# Mutating an antibody Fv against an ABM domain-containing protein

The surface covered by this antibody Fv was mostly helical. On the target, an ABM domain-containing protein from Alphaproteobacteria, it took in a helix near the N terminus, a later helical stretch, and the end of a strand with its adjoining loop. All structures and binding outcomes here came from prediction, and none were measured.

Target sequence: MKKLSIIRFKPKPEHYGEFVKSLKHFISLPDRKGIVDSFIMTKDEEVFSIVVRHADQLESDSKQGVEYLNTVRHMLQEYNEIDRHTIPLTGDLVE

Starting Fv: VH: QVQLVESGGGVVQPGGSLRLSCAASGFTFSDYSMHWVRQVPGKGLEWVAIIFAYGDITYYADSVQGRFTISRDNSKKTLFLRMNSLRAEDTAVYYCAKILDEGKGGFYWGQGTLVTVSS VL: DIQMTQSPSTLSASVGDRVTITCRASQGIQKFLAWYQQKPGKAPKLLIYKASSLESGVPSRFSGSGSGTEFTLTITSLQPEDFATYYCQQYYDSYTFGQGTKVEIK

The two are predicted to dock like this:
Amino acid sequence: MKKLSIIRFKPKPEHYGEFVKSLKHFISLPDRKGIVDSFIMTKDEEVFSIVVRHADQLESDSKQGVEYLNTVRHMLQEYNEIDRHTIPLTGDLVE
Amino acid sequence: QVQLVESGGGVVQPGGSLRLSCAASGFTFSDYSMHWVRQVPGKGLEWVAIIFAYGDITYYADSVQGRFTISRDNSKKTLFLRMNSLRAEDTAVYYCAKILDEGKGGFYWGQGTLVTVSS
Amino acid sequence: DIQMTQSPSTLSASVGDRVTITCRASQGIQKFLAWYQQKPGKAPKLLIYKASSLESGVPSRFSGSGSGTEFTLTITSLQPEDFATYYCQQYYDSYTFGQGTKVEIK
Repeated sequence: MKKLSIIRFKPKPEHYGEFVKSLKHFISLPDRKGIVDSFIMTKDEEVFSIVVRHADQLESDSKQGVEYLNTVRHMLQEYNEIDRHTIPLTGDLVE
Repeated sequence: QVQLVESGGGVVQPGGSLRLSCAASGFTFSDYSMHWVRQVPGKGLEWVAIIFAYGDITYYADSVQGRFTISRDNSKKTLFLRMNSLRAEDTAVYYCAKILDEGKGGFYWGQGTLVTVSS
Repeated sequence: DIQMTQSPSTLSASVGDRVTITCRASQGIQKFLAWYQQKPGKAPKLLIYKASSLESGVPSRFSGSGSGTEFTLTITSLQPEDFATYYCQQYYDSYTFGQGTKVEIK
């Protein structure tokens, strides 16, 4: 069974190029197992990481994502006090 | 005021090595990613490398990947670029650069140091 | 990589002229574009950030416009100190620069 995640980021304008470059590198890391597909989309200065992965890898991949996020938080704006630097949405992939 | 002062440029033969330094002042050096950007005399500008403020994260332009190493010493407020296996096309003025903050973007630049790779 | 193409490469003008320099990105970069001025022997100096915002201390005769793939730098009344080379730079995905536009005295 496959899951689809959409993770939203709002980079600080001055760090936009750094952040996009770092995210492209992160999604290409070979040790991210269980990834079926990944994409980066931008809209209205937000960046969206879109990932399709096998459901049994969700917890492991989520840990890697949090570790990555902690390296780039200084480049990001906070959405609010609860979500802070990301707004994630994960669900079942409809095939 | 922000100051970036590069040094270590010079003439070197192909295949040689060189280490550039950049002395930084006027800002909290350890809070900022630092960059090298180069300019071939009479030609264009090319971004070369970045080292992040946090972690040991570095990225390089494809043209220098595997030959150049960016590093920093936060206690001495100094940025470095070690250049190995130098080629004629590495001849350029090398600038130390810092991103302008407060929502702007773009670079603040040092004065540059000239590296010439020739037989 | 996002390629930035400037036109013209060289521009001859007189004091008082209105000059226009264009910059084209190989893909959409929203408004993440900067303009720099560079004089011989000096480092580039930021003029415009986020396509249209004027950096502090830059004269109001400079202006920037555009978004997406097409951008313009305009000098409305060229002054003697404006004879220089101008570069655009994207900071949407890493950093790349236009090849430059040299503004020369006619």

Residues are numbered sequentially along each chain, and those of the binder are marked heavy or light. At the start, the heavy chain met target E14, E18, K21, S22 and H25 on the early helix, and T71, H74 and M75 on the later one. The light chain lay along the early helix from target P13 to K24 and reached across to T42 and E45.

## Heavy Y59N

In short, heavy Y59N likely made binding worse. The CDR-H2 tyrosine had rested against target K21, S22 and H25, whereas asparagine reached only K21. The broad ring probably bridged neighboring helical turns in a way the small amide could not.

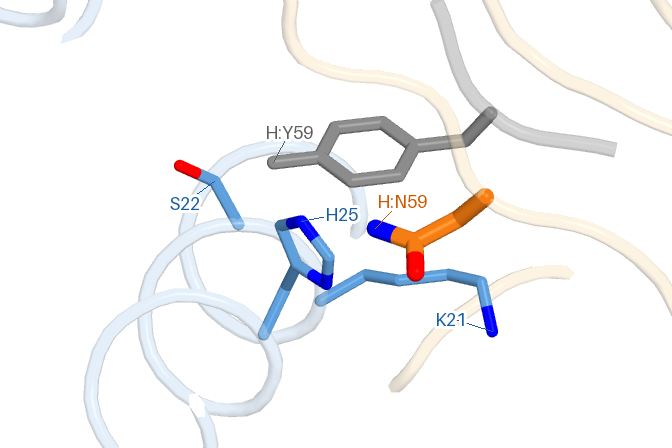
Heavy Y59N, with the old side chain in gray, the new one in orange, and target K21, S22 and H25 in blue. In every panel, a dashed line is a polar contact in that particular model; a bond that most other predictions lack is treated as absent in the text.

## Heavy G105K

Where heavy G105K was made, predicted affinity fell sharply. The CDR-H3 glycine had only grazed target E14, and the mutant could not be placed reliably on the target. The loop may have needed glycine's small size or backbone freedom.

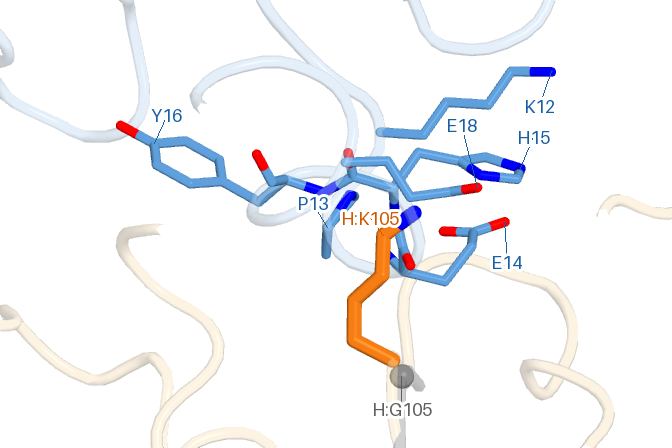
Heavy G105K laid onto the earlier design's pose, near target P13, E14, H15 and E18.

## Heavy L100W

With heavy L100W, modelled binding stayed about level. Leucine and tryptophan alike made only glancing contact with target E14, so this CDR-H3 side chain appeared to contribute little directly. The mutation was not kept.

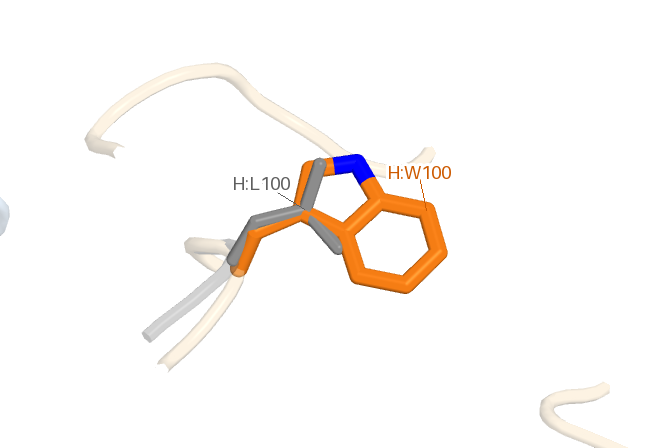
Heavy L100W, with no target residue close enough to be drawn.

## Heavy Y59P and light S94H

The prediction for heavy Y59P with light S94H was much worse binding. Heavy Y59 had covered target K21, S22 and H25, while light S94 in CDR-L3 had touched K21 and shared a backbone hydrogen bond with target G17. No dependable complex emerged. Losing the ring, constraining the backbone with proline or crowding the helix with histidine could each have contributed.

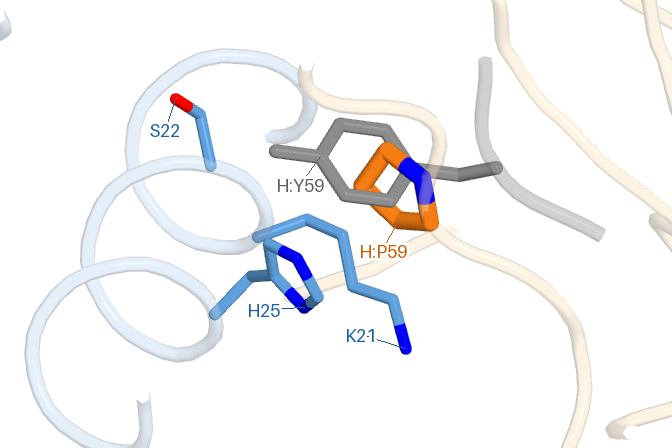
Heavy Y59P beside target K21, S22 and H25.

## Heavy K104Q

Where heavy K104Q was introduced, computed affinity dropped steeply. This CDR-H3 lysine had scarcely reached target E14, yet the mutant had no convincing binding orientation. The contacts did not explain so large a loss, although longer-range attraction to the glutamate may have mattered.

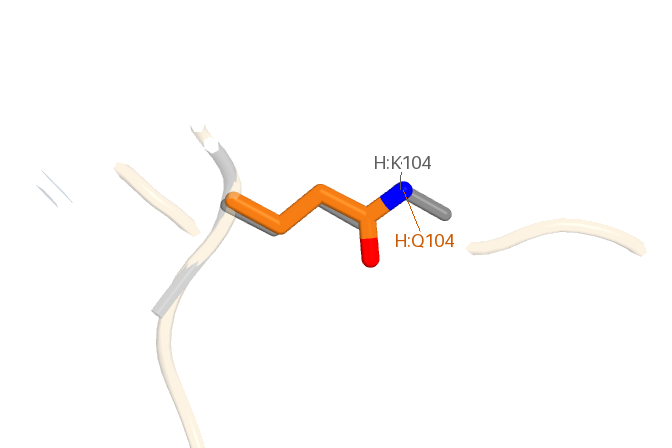
Heavy K104Q, with no target residue within drawing range.

## Light F32Y

With light F32Y, predicted binding stayed roughly put. The CDR-L1 phenylalanine had leaned on target P13, Y16 and E45. Tyrosine kept P13 and Y16 but not E45, and light Q30 lost its hydrogen bond to the E45 backbone. Either ring apparently served against the helix, and phenylalanine was retained.

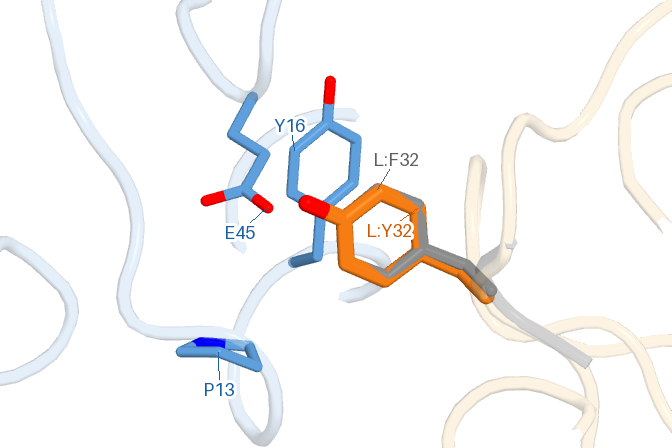
Light F32Y beside target P13, Y16 and E45.

## Light F32Q and light Y92A

In brief, light F32Q with light Y92A likely made binding far worse. Light F32 had contacted target P13, Y16 and E45, while light Y92 in CDR-L3 had pressed against target Y16 and T42 and hydrogen-bonded to T42. Without the rings, the Fv's placement became uncertain. Stripping the aromatic cover from target Y16 was a plausible cause, though neither mutation was tested alone.

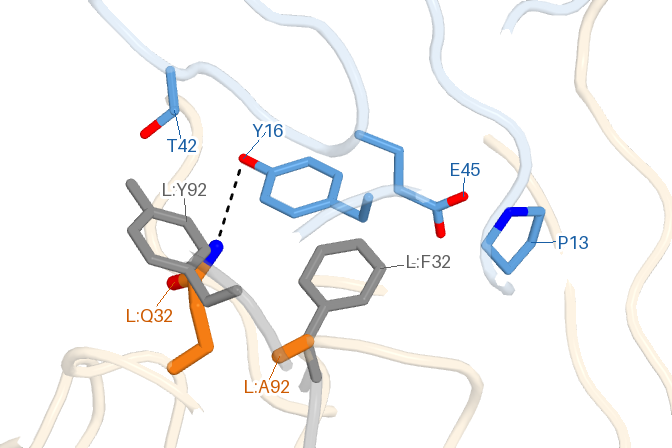
Light F32Q and light Y92A with target P13, Y16, T42 and E45.

## Light D93W

Where light D93W was made, expected affinity plunged. The CDR-L3 aspartate had sat against target V20 and K24, forming a salt bridge with the lysine, and the mutant gave no trustworthy complex. Tryptophan removed the complementary charge and probably added more bulk than the site could hold.

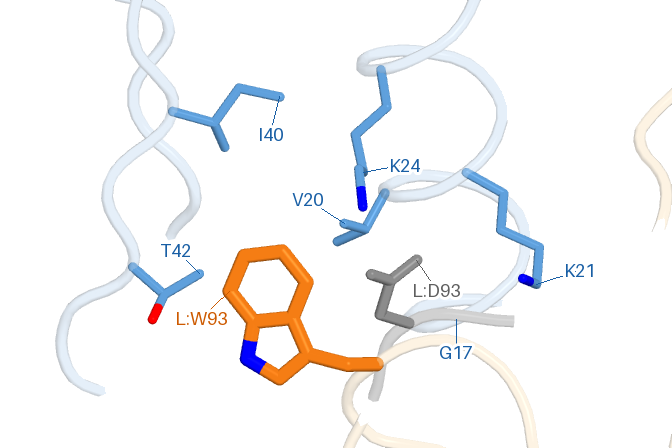
Light D93W among target G17, V20, K21, K24, I40 and T42.

## Heavy S33Y

With heavy S33Y, modelled binding went down sharply. The small CDR-H1 serine had hydrogen-bonded to target E18, and no reliable arrangement was found with tyrosine. Although both carry a hydroxyl, tyrosine holds it beyond a large ring that probably did not fit. The starting Fv remained the best design so far.

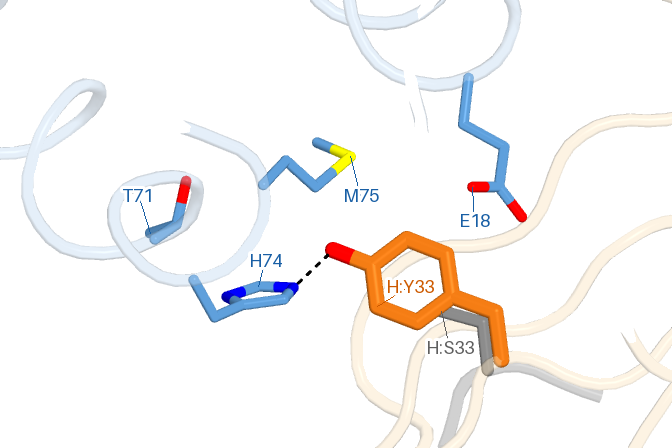
Heavy S33Y near target E18, T71, H74 and M75.

## Heavy I50L

The prediction for heavy I50L was better binding. In CDR-H2, leucine touched target E18 more lightly than isoleucine had. However, heavy H35 gained packing and a hydrogen bond with E18, and heavy F52 gained contact with target V72. Moving the side chain's branch point seemed to let its neighbors fit more closely. This mutant became the best design so far.

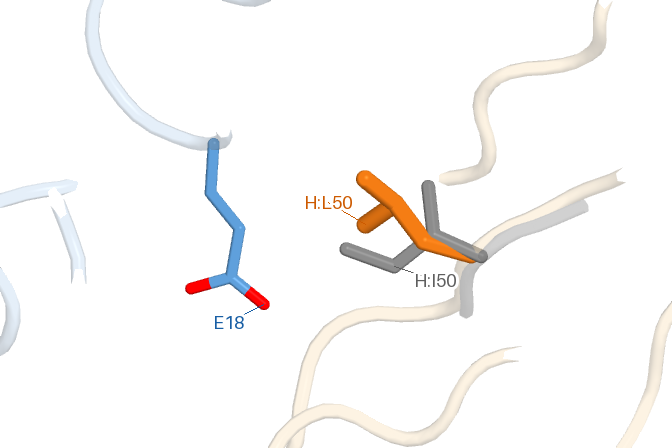
Heavy I50L beside target E18.

## Light Y95F

Where light Y95F was added, predicted affinity climbed. Either ring at this CDR-L3 position lay against target G17 and E18, and heavy I99 lost a contact with target H15, so the contacts did not account for the gain. Removing a poorly satisfied hydroxyl was one possible reason. The mutation was carried forward with heavy I50L.

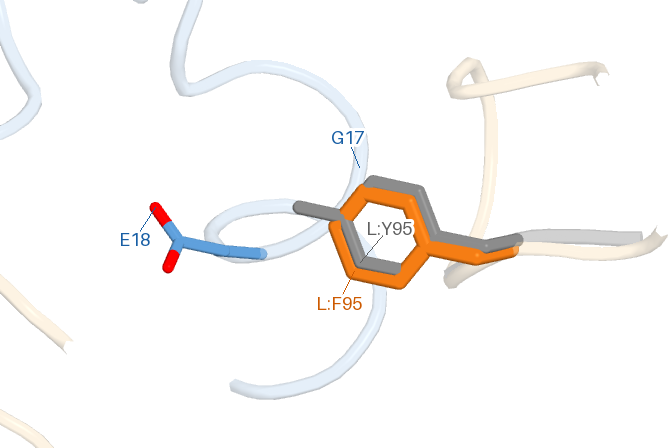
Light Y95F beside target G17 and E18.

## Heavy G105Y

With heavy G105Y, computed binding went far down. Tyrosine settled against target E14, which glycine had only brushed, but light F32 and light K50 both lost contact with target P13. Together with the lysine result, this suggested that a large side chain here disturbed the surrounding fit.

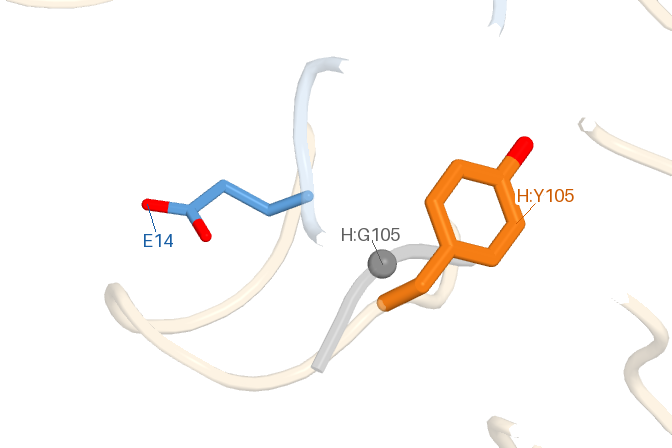
Heavy G105Y next to target E14.

## Heavy I99A

In short, heavy I99A likely weakened binding greatly. The CDR-H3 isoleucine had packed against target E14 and E18 in the best design so far, whereas alanine hardly reached E14. A new backbone hydrogen bond between heavy K104 and target E14 did not compensate. Isoleucine probably supplied a needed nonpolar surface for the glutamates' methylene groups.

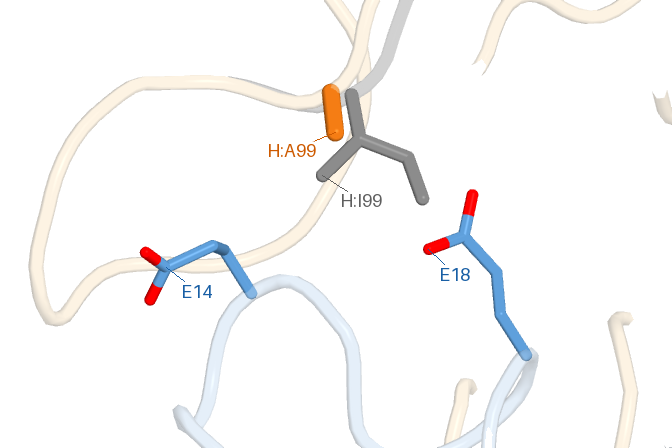
Heavy I99A with target E14 and E18.

## Heavy D101E and light D93S

Where heavy D101E and light D93S were combined, modelled affinity declined. Heavy position 101 in CDR-H3 remained at the fringe of target E14. Light S93 still touched target V20 but offered K24 a hydrogen bond in place of packing and a salt bridge. The lost charge pair was the likelier cause, consistent with light D93W, but the mutations were not separated.

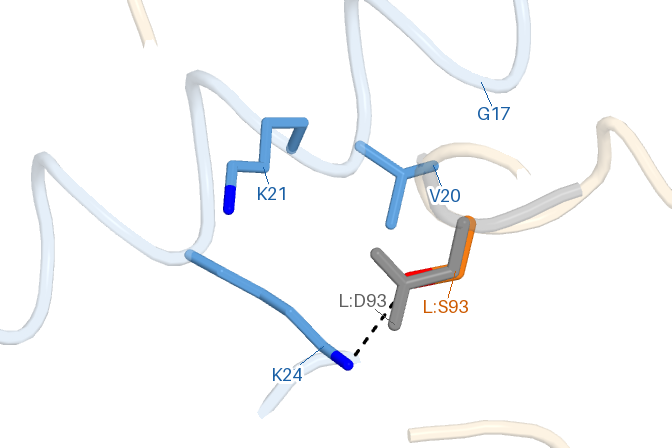
Light D93S near target G17, V20, K21 and K24.

## Heavy S33D and heavy D101R

With heavy S33D and heavy D101R together, predicted binding went up. Heavy D33 gave up serine's hydrogen bond to target E18, packed against that residue despite their like charges, and hydrogen-bonded to target H74. Heavy R101, like the aspartate before it, only skimmed target E14. The H74 bond or a more positive CDR-H3 near the glutamates may have helped, but neither mutation could be credited alone. Both joined the best design so far.

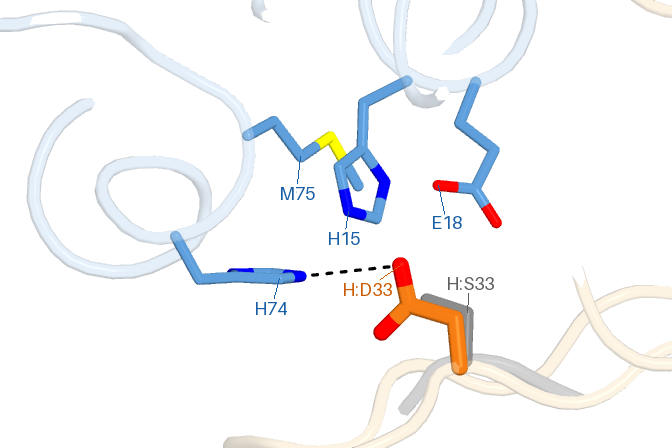
Heavy S33D among target H15, E18, H74 and M75.

## Heavy G103N

The prediction for heavy G103N was essentially unchanged binding. Asparagine kept this CDR-H3 position's backbone hydrogen bond to target E14 and added contact with target P13. A bond made through the main chain could presumably survive the change of side chain. Glycine was retained.

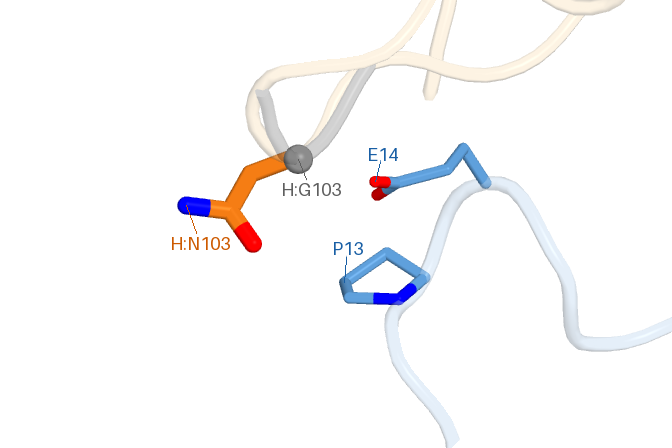
Heavy G103N beside target P13 and E14.

## Heavy Y54P and light F32Y

Where heavy Y54P and light F32Y were paired, expected affinity was about preserved. Heavy Y54 in CDR-H2, initially against target H74, by now only grazed N70, and proline made no lasting contact. Light Y32 again kept target P13 and Y16 while losing E45, and the hydrogen bond from light Q30 moved from the backbone of target E45 to that of D44. These edges appeared adaptable, but neither mutation was kept.

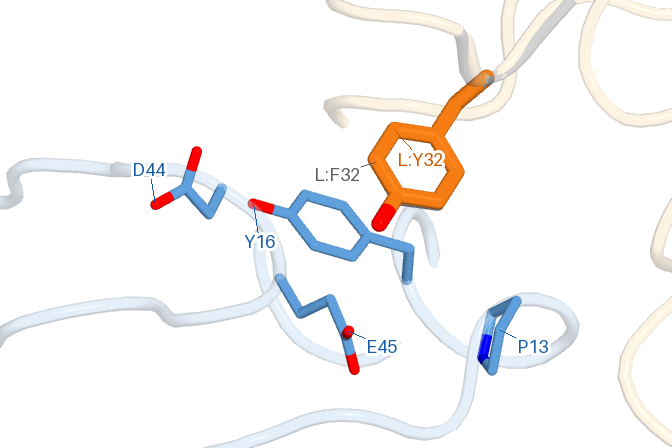
Light F32Y with target P13, Y16, D44 and E45.

## Heavy S33D, I50L and D101R with light Y95F

The best design overall carried heavy S33D, I50L and D101R together with light Y95F. It was predicted to bind far better than the starting Fv, and its interface was modelled with confidence.

Final Fv: VH: QVQLVESGGGVVQPGGSLRLSCAASGFTFSDYDMHWVRQVPGKGLEWVALIFAYGDITYYADSVQGRFTISRDNSKKTLFLRMNSLRAEDTAVYYCAKILREGKGGFYWGQGTLVTVSS VL: DIQMTQSPSTLSASVGDRVTITCRASQGIQKFLAWYQQKPGKAPKLLIYKASSLESGVPSRFSGSGSGTEFTLTITSLQPEDFATYYCQQYYDSFTFGQGTKVEIK

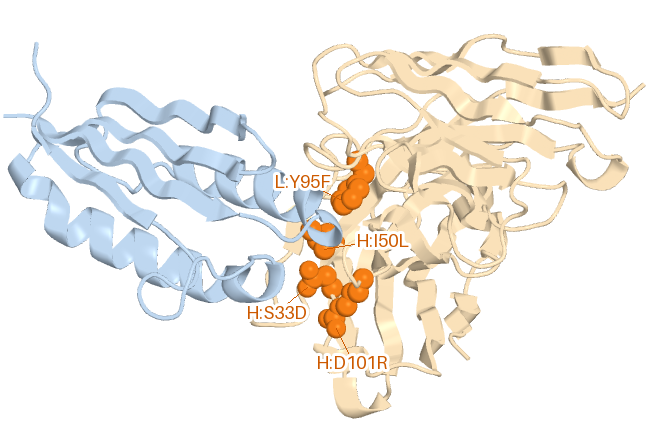
The final complex, with the target in pale blue, the binder in pale orange and the side chains that differ from the start as orange spheres.

## What the predictions favored against this target

The predictions favored a close fit around target E14 and E18. Heavy I99 supplied a substantial aliphatic side chain against both, while the backbones of heavy E102 and G103 hydrogen-bonded to E14. Around E18, the preferred set was leucine at heavy 50, phenylalanine at light 95 and a hydrogen bond from heavy H35. Heavy 33 suited a short polar residue, with aspartate reaching target H74 and favored in combination with heavy R101.

Aromatic rings and a charge pair appeared to carry much of the remaining interface. Heavy Y59 spanned target K21, S22 and H25, and light F32 and Y92 covered target Y16. Heavy F52, never mutated, lay against target V72, H74 and M75. An acidic residue was favored at light 93, opposite target K24.

The changes to avoid, on these predictions, were bulk at heavy 33, heavy 105 or light 93, shrinking heavy I99 or Y59, and removing the light F32 and Y92 rings together. Sparse contact was no guarantee that a position was free to change: heavy L100 tolerated tryptophan, but heavy K104 and G105 were best left as lysine and glycine.